# Mutating a minibinder against a Saprospiraceae DUF5063 protein

The starting design was an 89-residue, three-helix minibinder set against a DUF5063 domain-containing protein from Saprospiraceae.

Target sequence: MNTQFKEISAADYQLLVEAIPLIAILIAGADNEIDLKEKTWAEKIVKIRSYHNHFDLKSYYKDVDLQYAELFEKGMAELPVSAEERCSVISNKLSQLNPILRKLPMRTSSQLYTSFLAYAEQIARSSGGILRMMSVSKEETVWIGLPMIDPIFYDDFEEEE

Starting binder: HLTEEEKKEMKEFEKEIKKEFKALGEAIKKRLKNGDTVASILKEAGALLSLAYEASEAAKGAKDEGDFEMFKFIAEAYEELLENMKAAQ

A model of the two together, with the target as the first chain:
Amino acid sequence: MNTQFKEISAADYQLLVEAIPLIAILIAGADNEIDLKEKTWAEKIVKIRSYHNHFDLKSYYKDVDLQYAELFEKGMAELPVSAEERCSVISNKLSQLNPILRKLPMRTSSQLYTSFLAYAEQIARSSGGILRMMSVSKEETVWIGLPMIDPIFYDDFEEEE
Amino acid sequence: HLTEEEKKEMKEFEKEIKKEFKALGEAIKKRLKNGDTVASILKEAGALLSLAYEASEAAKGAKDEGDFEMFKFIAEAYEELLENMKAAQ
Repeated sequence: MNTQFKEISAADYQLLVEAIPLIAILIAGADNEIDLKEKTWAEKIVKIRSYHNHFDLKSYYKDVDLQYAELFEKGMAELPVSAEERCSVISNKLSQLNPILRKLPMRTSSQLYTSFLAYAEQIARSSGGILRMMSVSKEETVWIGLPMIDPIFYDDFEEEE
Repeated sequence: HLTEEEKKEMKEFEKEIKKEFKALGEAIKKRLKNGDTVASILKEAGALLSLAYEASEAAKGAKDEGDFEMFKFIAEAYEELLENMKAAQ
């Protein structure tokens, strides 16, 4: 396990790993049906990040990549069929990350939060094709900002004493 | 450790994303010629530009890990995208 996660339990780390497939389902399934293109992009972005040279979270995304397909299918089988109920359940699950993110070093938590936001937006942008690169669906607009996760920003003038 | 099916799926994804990045580059070039600011373009295109960059870095990582040629076409599409953006300025 990467030393940047040494301050949390294995159970907490597993919840962070599970967050990525949940975000994928939240965004790709925001309007009831999961588009095959969005599903494919969500999976392949994880794999891209698992090979991302010099990326501080590379090993985390390798752990995500190893479990992604299984966790995505589990979510699709166990989560509500209705998009409204499904997004509500996922939102509650993702809010449980907040105490975990607060245990991590600020830089690590900020990197995770930023990577979650980028992931959600990349999926949302993939669904309309590049011909409508400015288009994010109405349903996805509600969730793309991950409102259930407290914002975490890293500042060079951070006062740690 | 990619399976044959994973290799096939990644190859199809690379074809798709290369097409999308080419279209993105053309859209950015058109907006720059119309006088749109770089800031306004990045506000709307930033997520996909970031993905293009990530894929370019992943190609380097895949080579280092012995998964040769994975992401290669995406990395090439990223360089074309950068060239299109420079040429439009």

Every structure and binding outcome here came from computation, not measurement.

Binder helix 2 lay along the target's Ile48, Tyr51, His52 and Gln122. Helix 1 covered target Trp41 and Ile130, while the start of helix 3 met Tyr51. Several binder glutamates paired with target lysines and an arginine. This design was the first baseline, the running best against which mutations were compared.

## Round 1: L2M + E54L

Binder Leu2, in a loop, touched target Lys47. Glu54, on helix 2, formed a salt bridge with target Arg49, hydrogen-bonded to Gln122 and touched His52. According to the structural model, the pair left binding about the same, and the baseline stayed.

Met2 additionally reached target Tyr51, and Leu54 lay against Ile48, Arg49 and His52. Nonpolar packing may have offset the lost polar bonds.

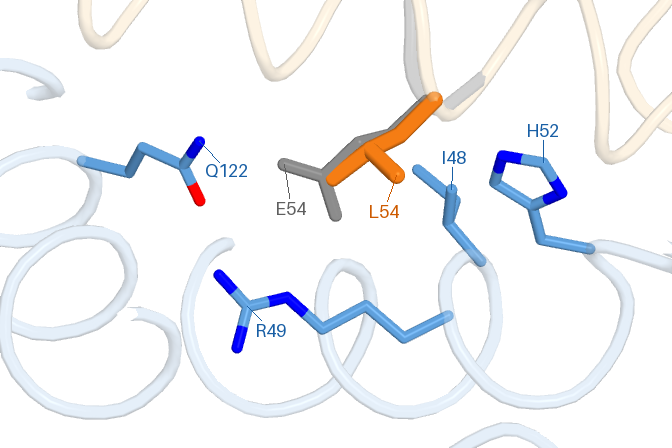
E54L with target Ile48, Arg49, His52 and Gln122, showing the old side chain in gray, the new in orange and target residues in blue. Only one of the repeated predictions is pictured each time, with dashes for its possible hydrogen bonds; the text goes by what most predictions agree on, which may be fewer bonds.

## Round 2: E20A + L48Q

Glu20, on binder helix 1, paired with target Lys37, touched Trp41 and Gly129, and hydrogen-bonded to the Ile130 backbone. Leu48, on helix 2, rested on target Arg125 and Ile130. Together, the mutations were predicted to strongly disfavor binding.

No reliable pose emerged. Losing the glutamate's bonds or placing a polar amide in a packed site could each have been responsible.

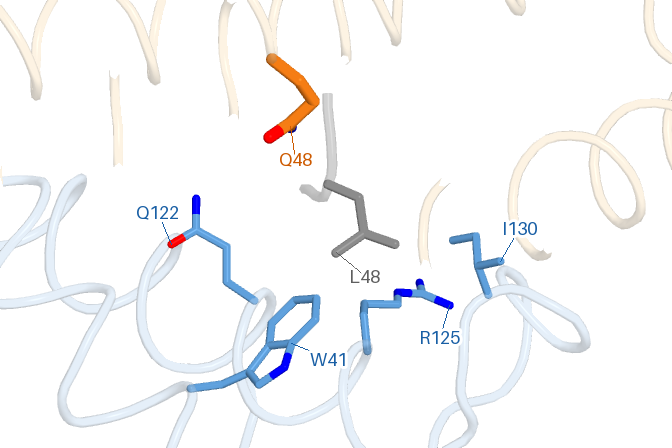
L48Q overlaid on the baseline pose, with target Trp41, Gln122, Arg125 and Ile130.

## Round 3: E54R

Binder Glu54, the partner of target Arg49 and Gln122, became arginine. Predicted binding was far worse than the baseline's.

The binder could not be placed with confidence. Since leucine had been tolerated here, repulsion from target Arg49 was a likelier cause than the missing salt bridge alone.

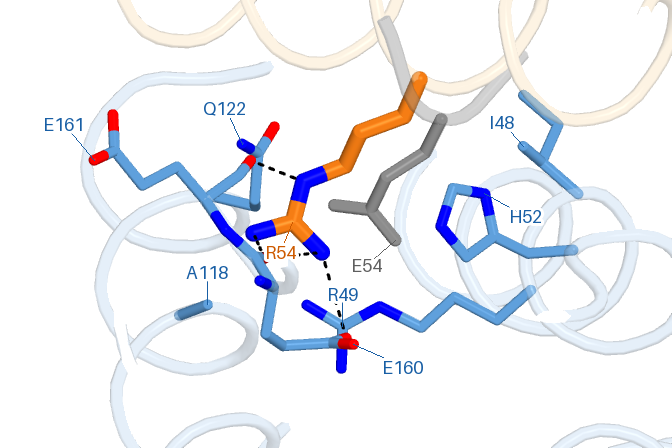
E54R with target residues including Ile48, Arg49, His52 and Gln122.

## Round 4: E9R + E65R

Glu9, on binder helix 1, paired with target Lys44. Glu65, on helix 2, lay against target Tyr51 and bridged to Lys58 and Lys62. For this variant, computed affinity declined.

Neither arginine kept a stable target contact. Both reversals probably suited the lysines poorly, though their effects were not separated.

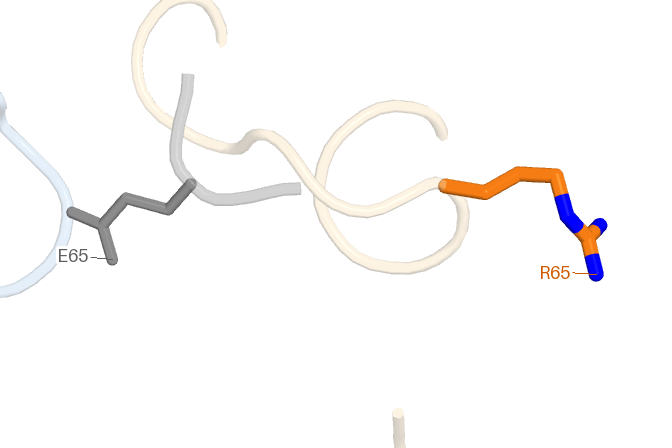
E65R, with the baseline binder overlaid on the new pose.

## Round 5: A45V + D64E

On binder helix 2, Ala45 grazed target Met133, and Asp64 only just reached target Asn53. The mutated form was predicted to grip about as tightly as the baseline and was not kept.

Val45 met target Met134, and the longer Glu64 hydrogen-bonded to Asn53. Binder Ala47 lost its packing against target Gln122, perhaps cancelling these gains.

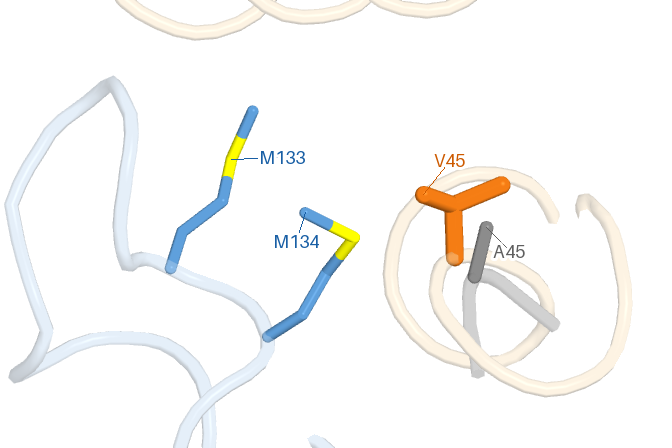
A45V with target Met133 and Met134.

## Round 6: E44F + A58P

On binder helix 2, Glu44 touched target Met134, and Ala58 sat against target Ile48 and Tyr51. The variant was a far weaker predicted binder than the baseline.

It gave no trustworthy pose. Proline, which interrupts helical hydrogen bonding, was a plausible cause, but the phenylalanine could not be excluded.

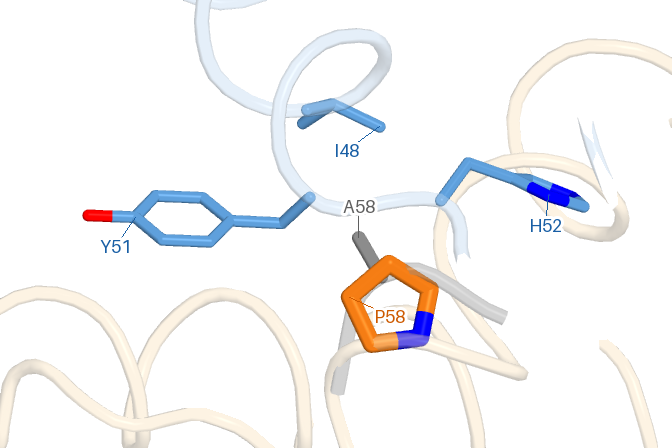
A58P with target Ile48, Tyr51 and His52.

## Round 7: A55V + A58L

Both alanines faced target Ile48 from binder helix 2, with Ala58 also meeting Tyr51. In the model, enlarging them sharply decreased binding.

No dependable complex formed. The larger side chains probably lacked room where the helix lay close to the target, although either might have done most of the damage.

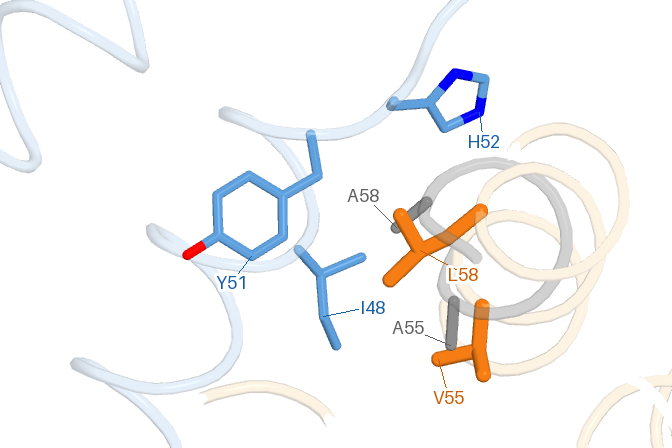
A55V + A58L with target Ile48, Tyr51 and His52.

## Round 8: E65W

Tryptophan replaced binder Glu65, which had contacted target Tyr51, Lys58 and Lys62. This mutation heavily disfavored modelled binding.

The pose was uncertain. A bulky, neutral ring presumably could not replace a carboxylate beside the lysines.

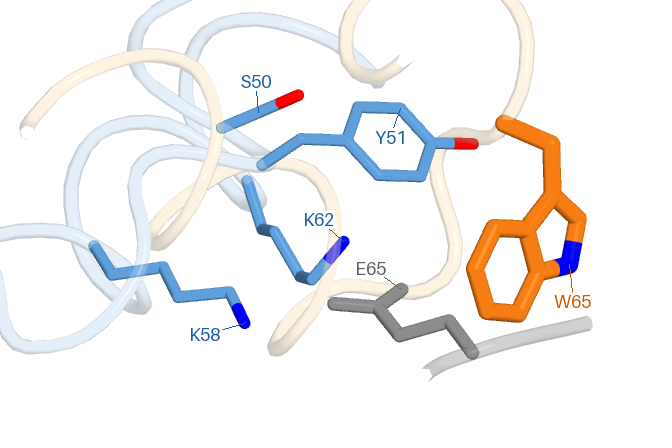
E65W overlaid on the baseline pose, with target Ser50, Tyr51, Lys58 and Lys62.

## Round 9: L49I + N84E

Neither binder Leu49, on helix 2, nor Asn84, on helix 3, consistently touched the target. Computed binding was worse than the baseline's.

The new residues also stayed off the target, so their contacts did not explain the decline. Elsewhere, binder Glu54 lost its bonds to target Arg49 and Gln122, and binder Phe13 left Trp41, suggesting an indirect change in seating.

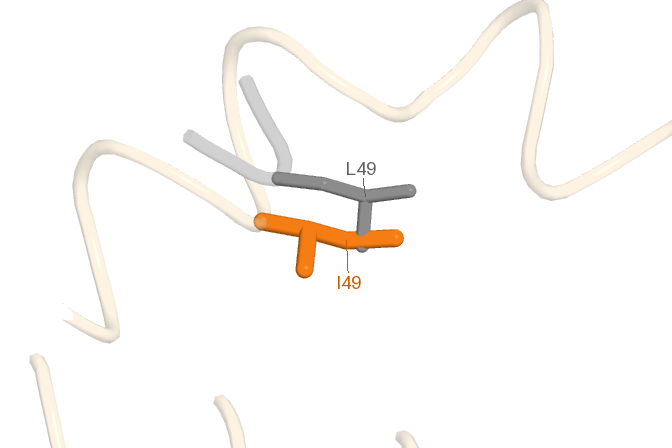
L49I in close-up.

## Round 10: E65Q

Binder Glu65, lying against target Tyr51 and paired with Lys58 and Lys62, became a neutral residue of similar size. Predicted affinity fell.

Gln65 held no lasting target contact, and new packing by binder Asp67, Met70 and Ile74 did not compensate. This pointed to the negative charge as the useful feature.

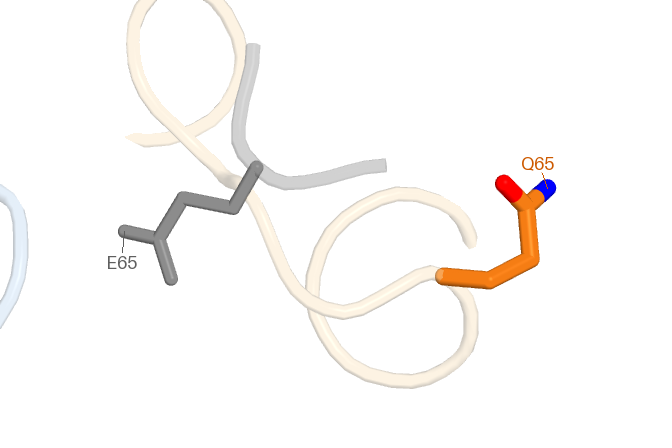
E65Q, with the baseline binder overlaid on the new pose.

## Round 11: F13L + D67E

Phe13, on binder helix 1, touched target Trp41 and Lys44. Binder Asp67, in a loop, hydrogen-bonded to target Tyr51. This form was expected to grip less tightly than the baseline.

Leu13 kept only target Lys44, and Glu67 lost Tyr51. Reduced aromatic packing, the missing hydrogen bond or both could have accounted for the drop.

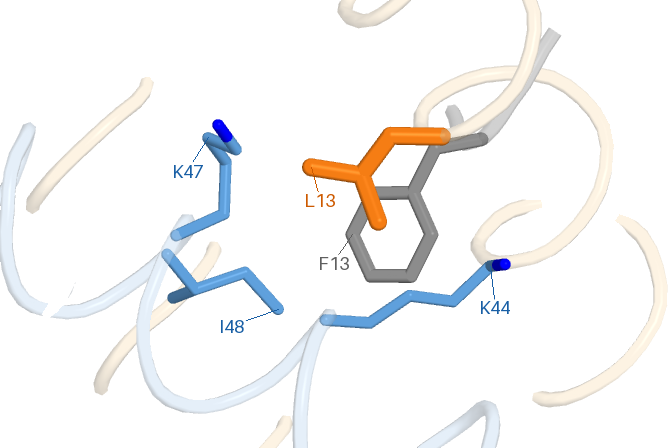
F13L with target Lys44, Lys47 and Ile48, the baseline binder overlaid on the new pose.

## Round 12: E20A + D64E

Binder Glu20 had engaged target Lys37, Trp41, Gly129 and Ile130, while Asp64 brushed Asn53. The variant was a stronger predicted binder and became the baseline, carrying both mutations forward.

Ala20 kept only target Trp41, and Glu64 hydrogen-bonded to Asn53. That bond had appeared in round 5 without a net gain, and neither mutation was tested alone, so credit remained unassigned. Glu20's polar bonds were apparently dispensable here, casting suspicion on L48Q in round 2.

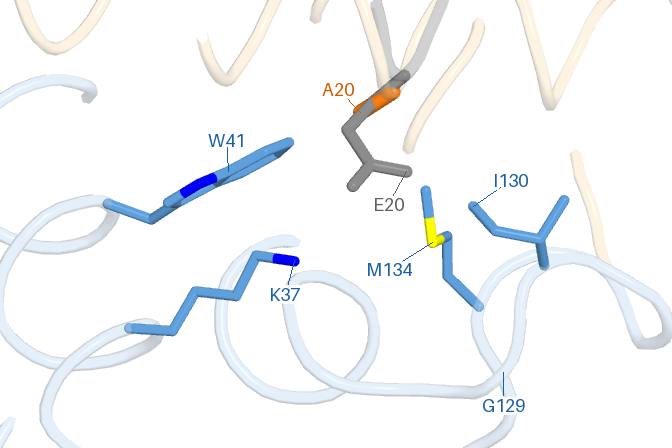
E20A with target Lys37, Trp41, Gly129, Ile130 and Met134.

## Round 13: L48V

In the new baseline, binder Leu48 leaned on target Arg125. According to the model, valine decreased binding.

Val48 kept target Arg125 and added Leu131, so lost contacts were not the explanation. A shorter, beta-branched residue may have filled the site or supported the helix less well.

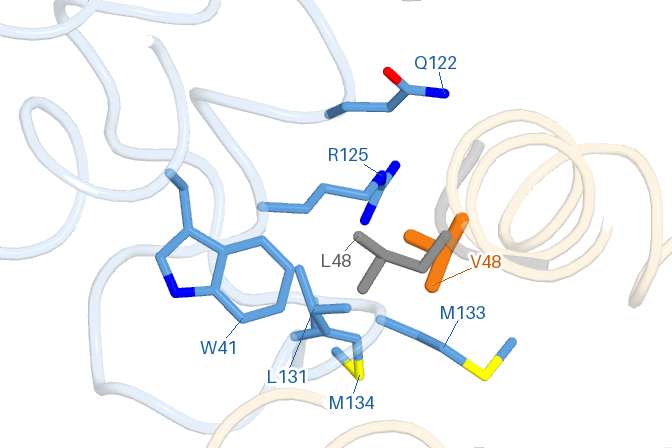
L48V with target residues including Gln122, Arg125 and Leu131.

## Round 14: E44K

Binder Glu44 now made a backbone hydrogen bond with target Arg125. Reversing its charge was predicted to disfavor binding.

Lys44 touched target Met133 instead, and helix 1 lost contacts with target Lys44, Trp41 and Met133. A positive charge near target Arg125 may have unsettled the fit.

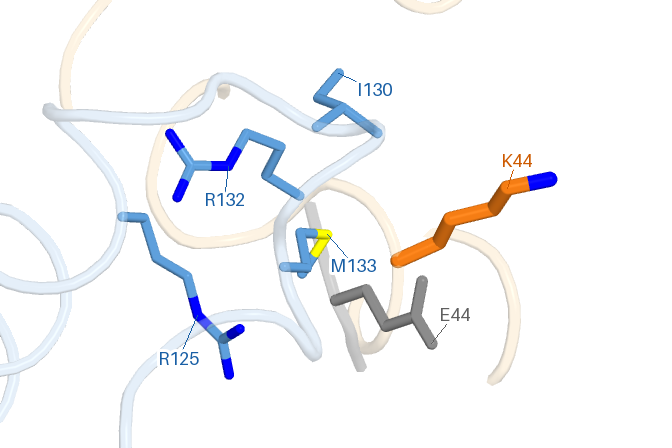
E44K with target Arg125, Ile130, Arg132 and Met133.

## Round 15: E65Q

This mutation recurred on the newer baseline, where binder Glu65 still met target Tyr51, Lys58 and Lys62. Modelled binding was far worse.

Gln65 again made no stable contact, supporting the inference that charge pairing held this end of helix 2.

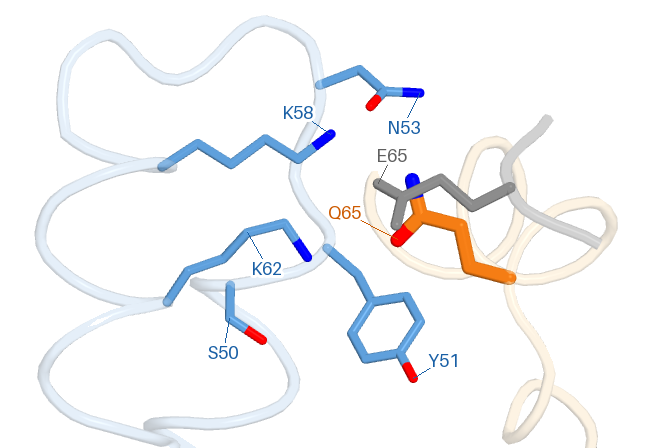
E65Q with target Ser50, Tyr51, Asn53, Lys58 and Lys62.

## Round 16: I28L

Ile28, on binder helix 1, had no persistent contact with the target. With leucine there, predicted affinity improved, and the mutation was kept.

Leu28 made no lasting contact either, but the pose shifted. On binder helix 3, Phe73 reached target Lys44 and Lys47, and Ile74 reached Ile48. Binder Glu9 lost both its salt bridge to target Lys44 and its proximity to the like-charged Glu43. Repacking within the binder may have brought helix 3 into play.

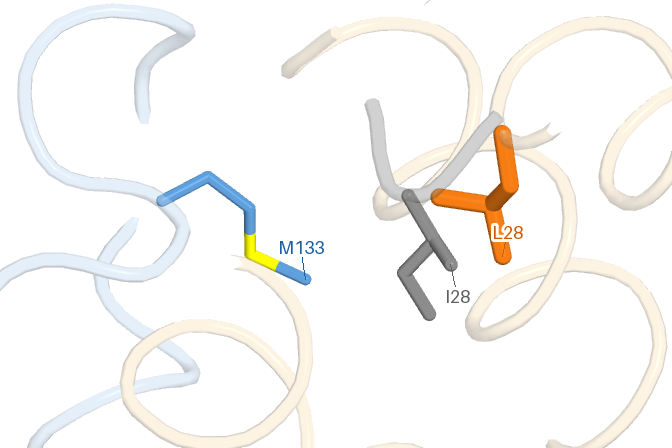
I28L with target Met133.

## The final design

The best design carried E20A + I28L + D64E and was predicted to bind far better than the start.

Final binder: HLTEEEKKEMKEFEKEIKKAFKALGEALKKRLKNGDTVASILKEAGALLSLAYEASEAAKGAKEEGDFEMFKFIAEAYEELLENMKAAQ

Its confidently modelled interface rested on helices 2 and 3.

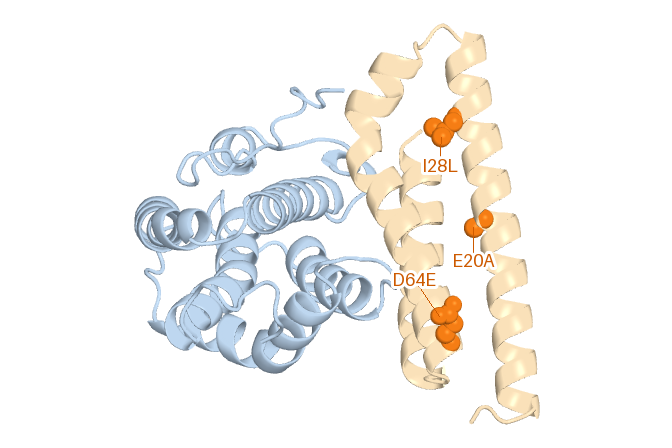
The final complex, with the target pale blue, the binder pale orange and the mutated side chains as orange spheres.

## What this target wants

The predictions favored acidic binder residues facing the target's basic ones, most clearly Glu65 beside target Lys58. Binder Glu54 paired with target Arg49, though leucine was tolerated there alongside L2M. Binder Glu64 and Asp67 supplied hydrogen bonds to target Asn53 and Tyr51.

Along helix 2, the favored pattern was small alanines at 55 and 58 against target Ile48, and leucine at 48 against target Arg125, Met133 and Met134. Binder Leu51, never mutated, covered target Trp41 and Ile45. Leucine at binder position 28 was favored indirectly, with a pose that put helix 3's nonpolar Phe73, Ile74 and Leu81 on the target stretch from Trp41 to Tyr51.

The predictions argued against positive charge at binder positions 44 and 54, loss of the acid at 65, and valine at 48. Less certainly, because they came in pairs, they also disfavored bulk at 55 and 58, proline at 58, glutamine at 48, and replacing Phe13 and Asp67.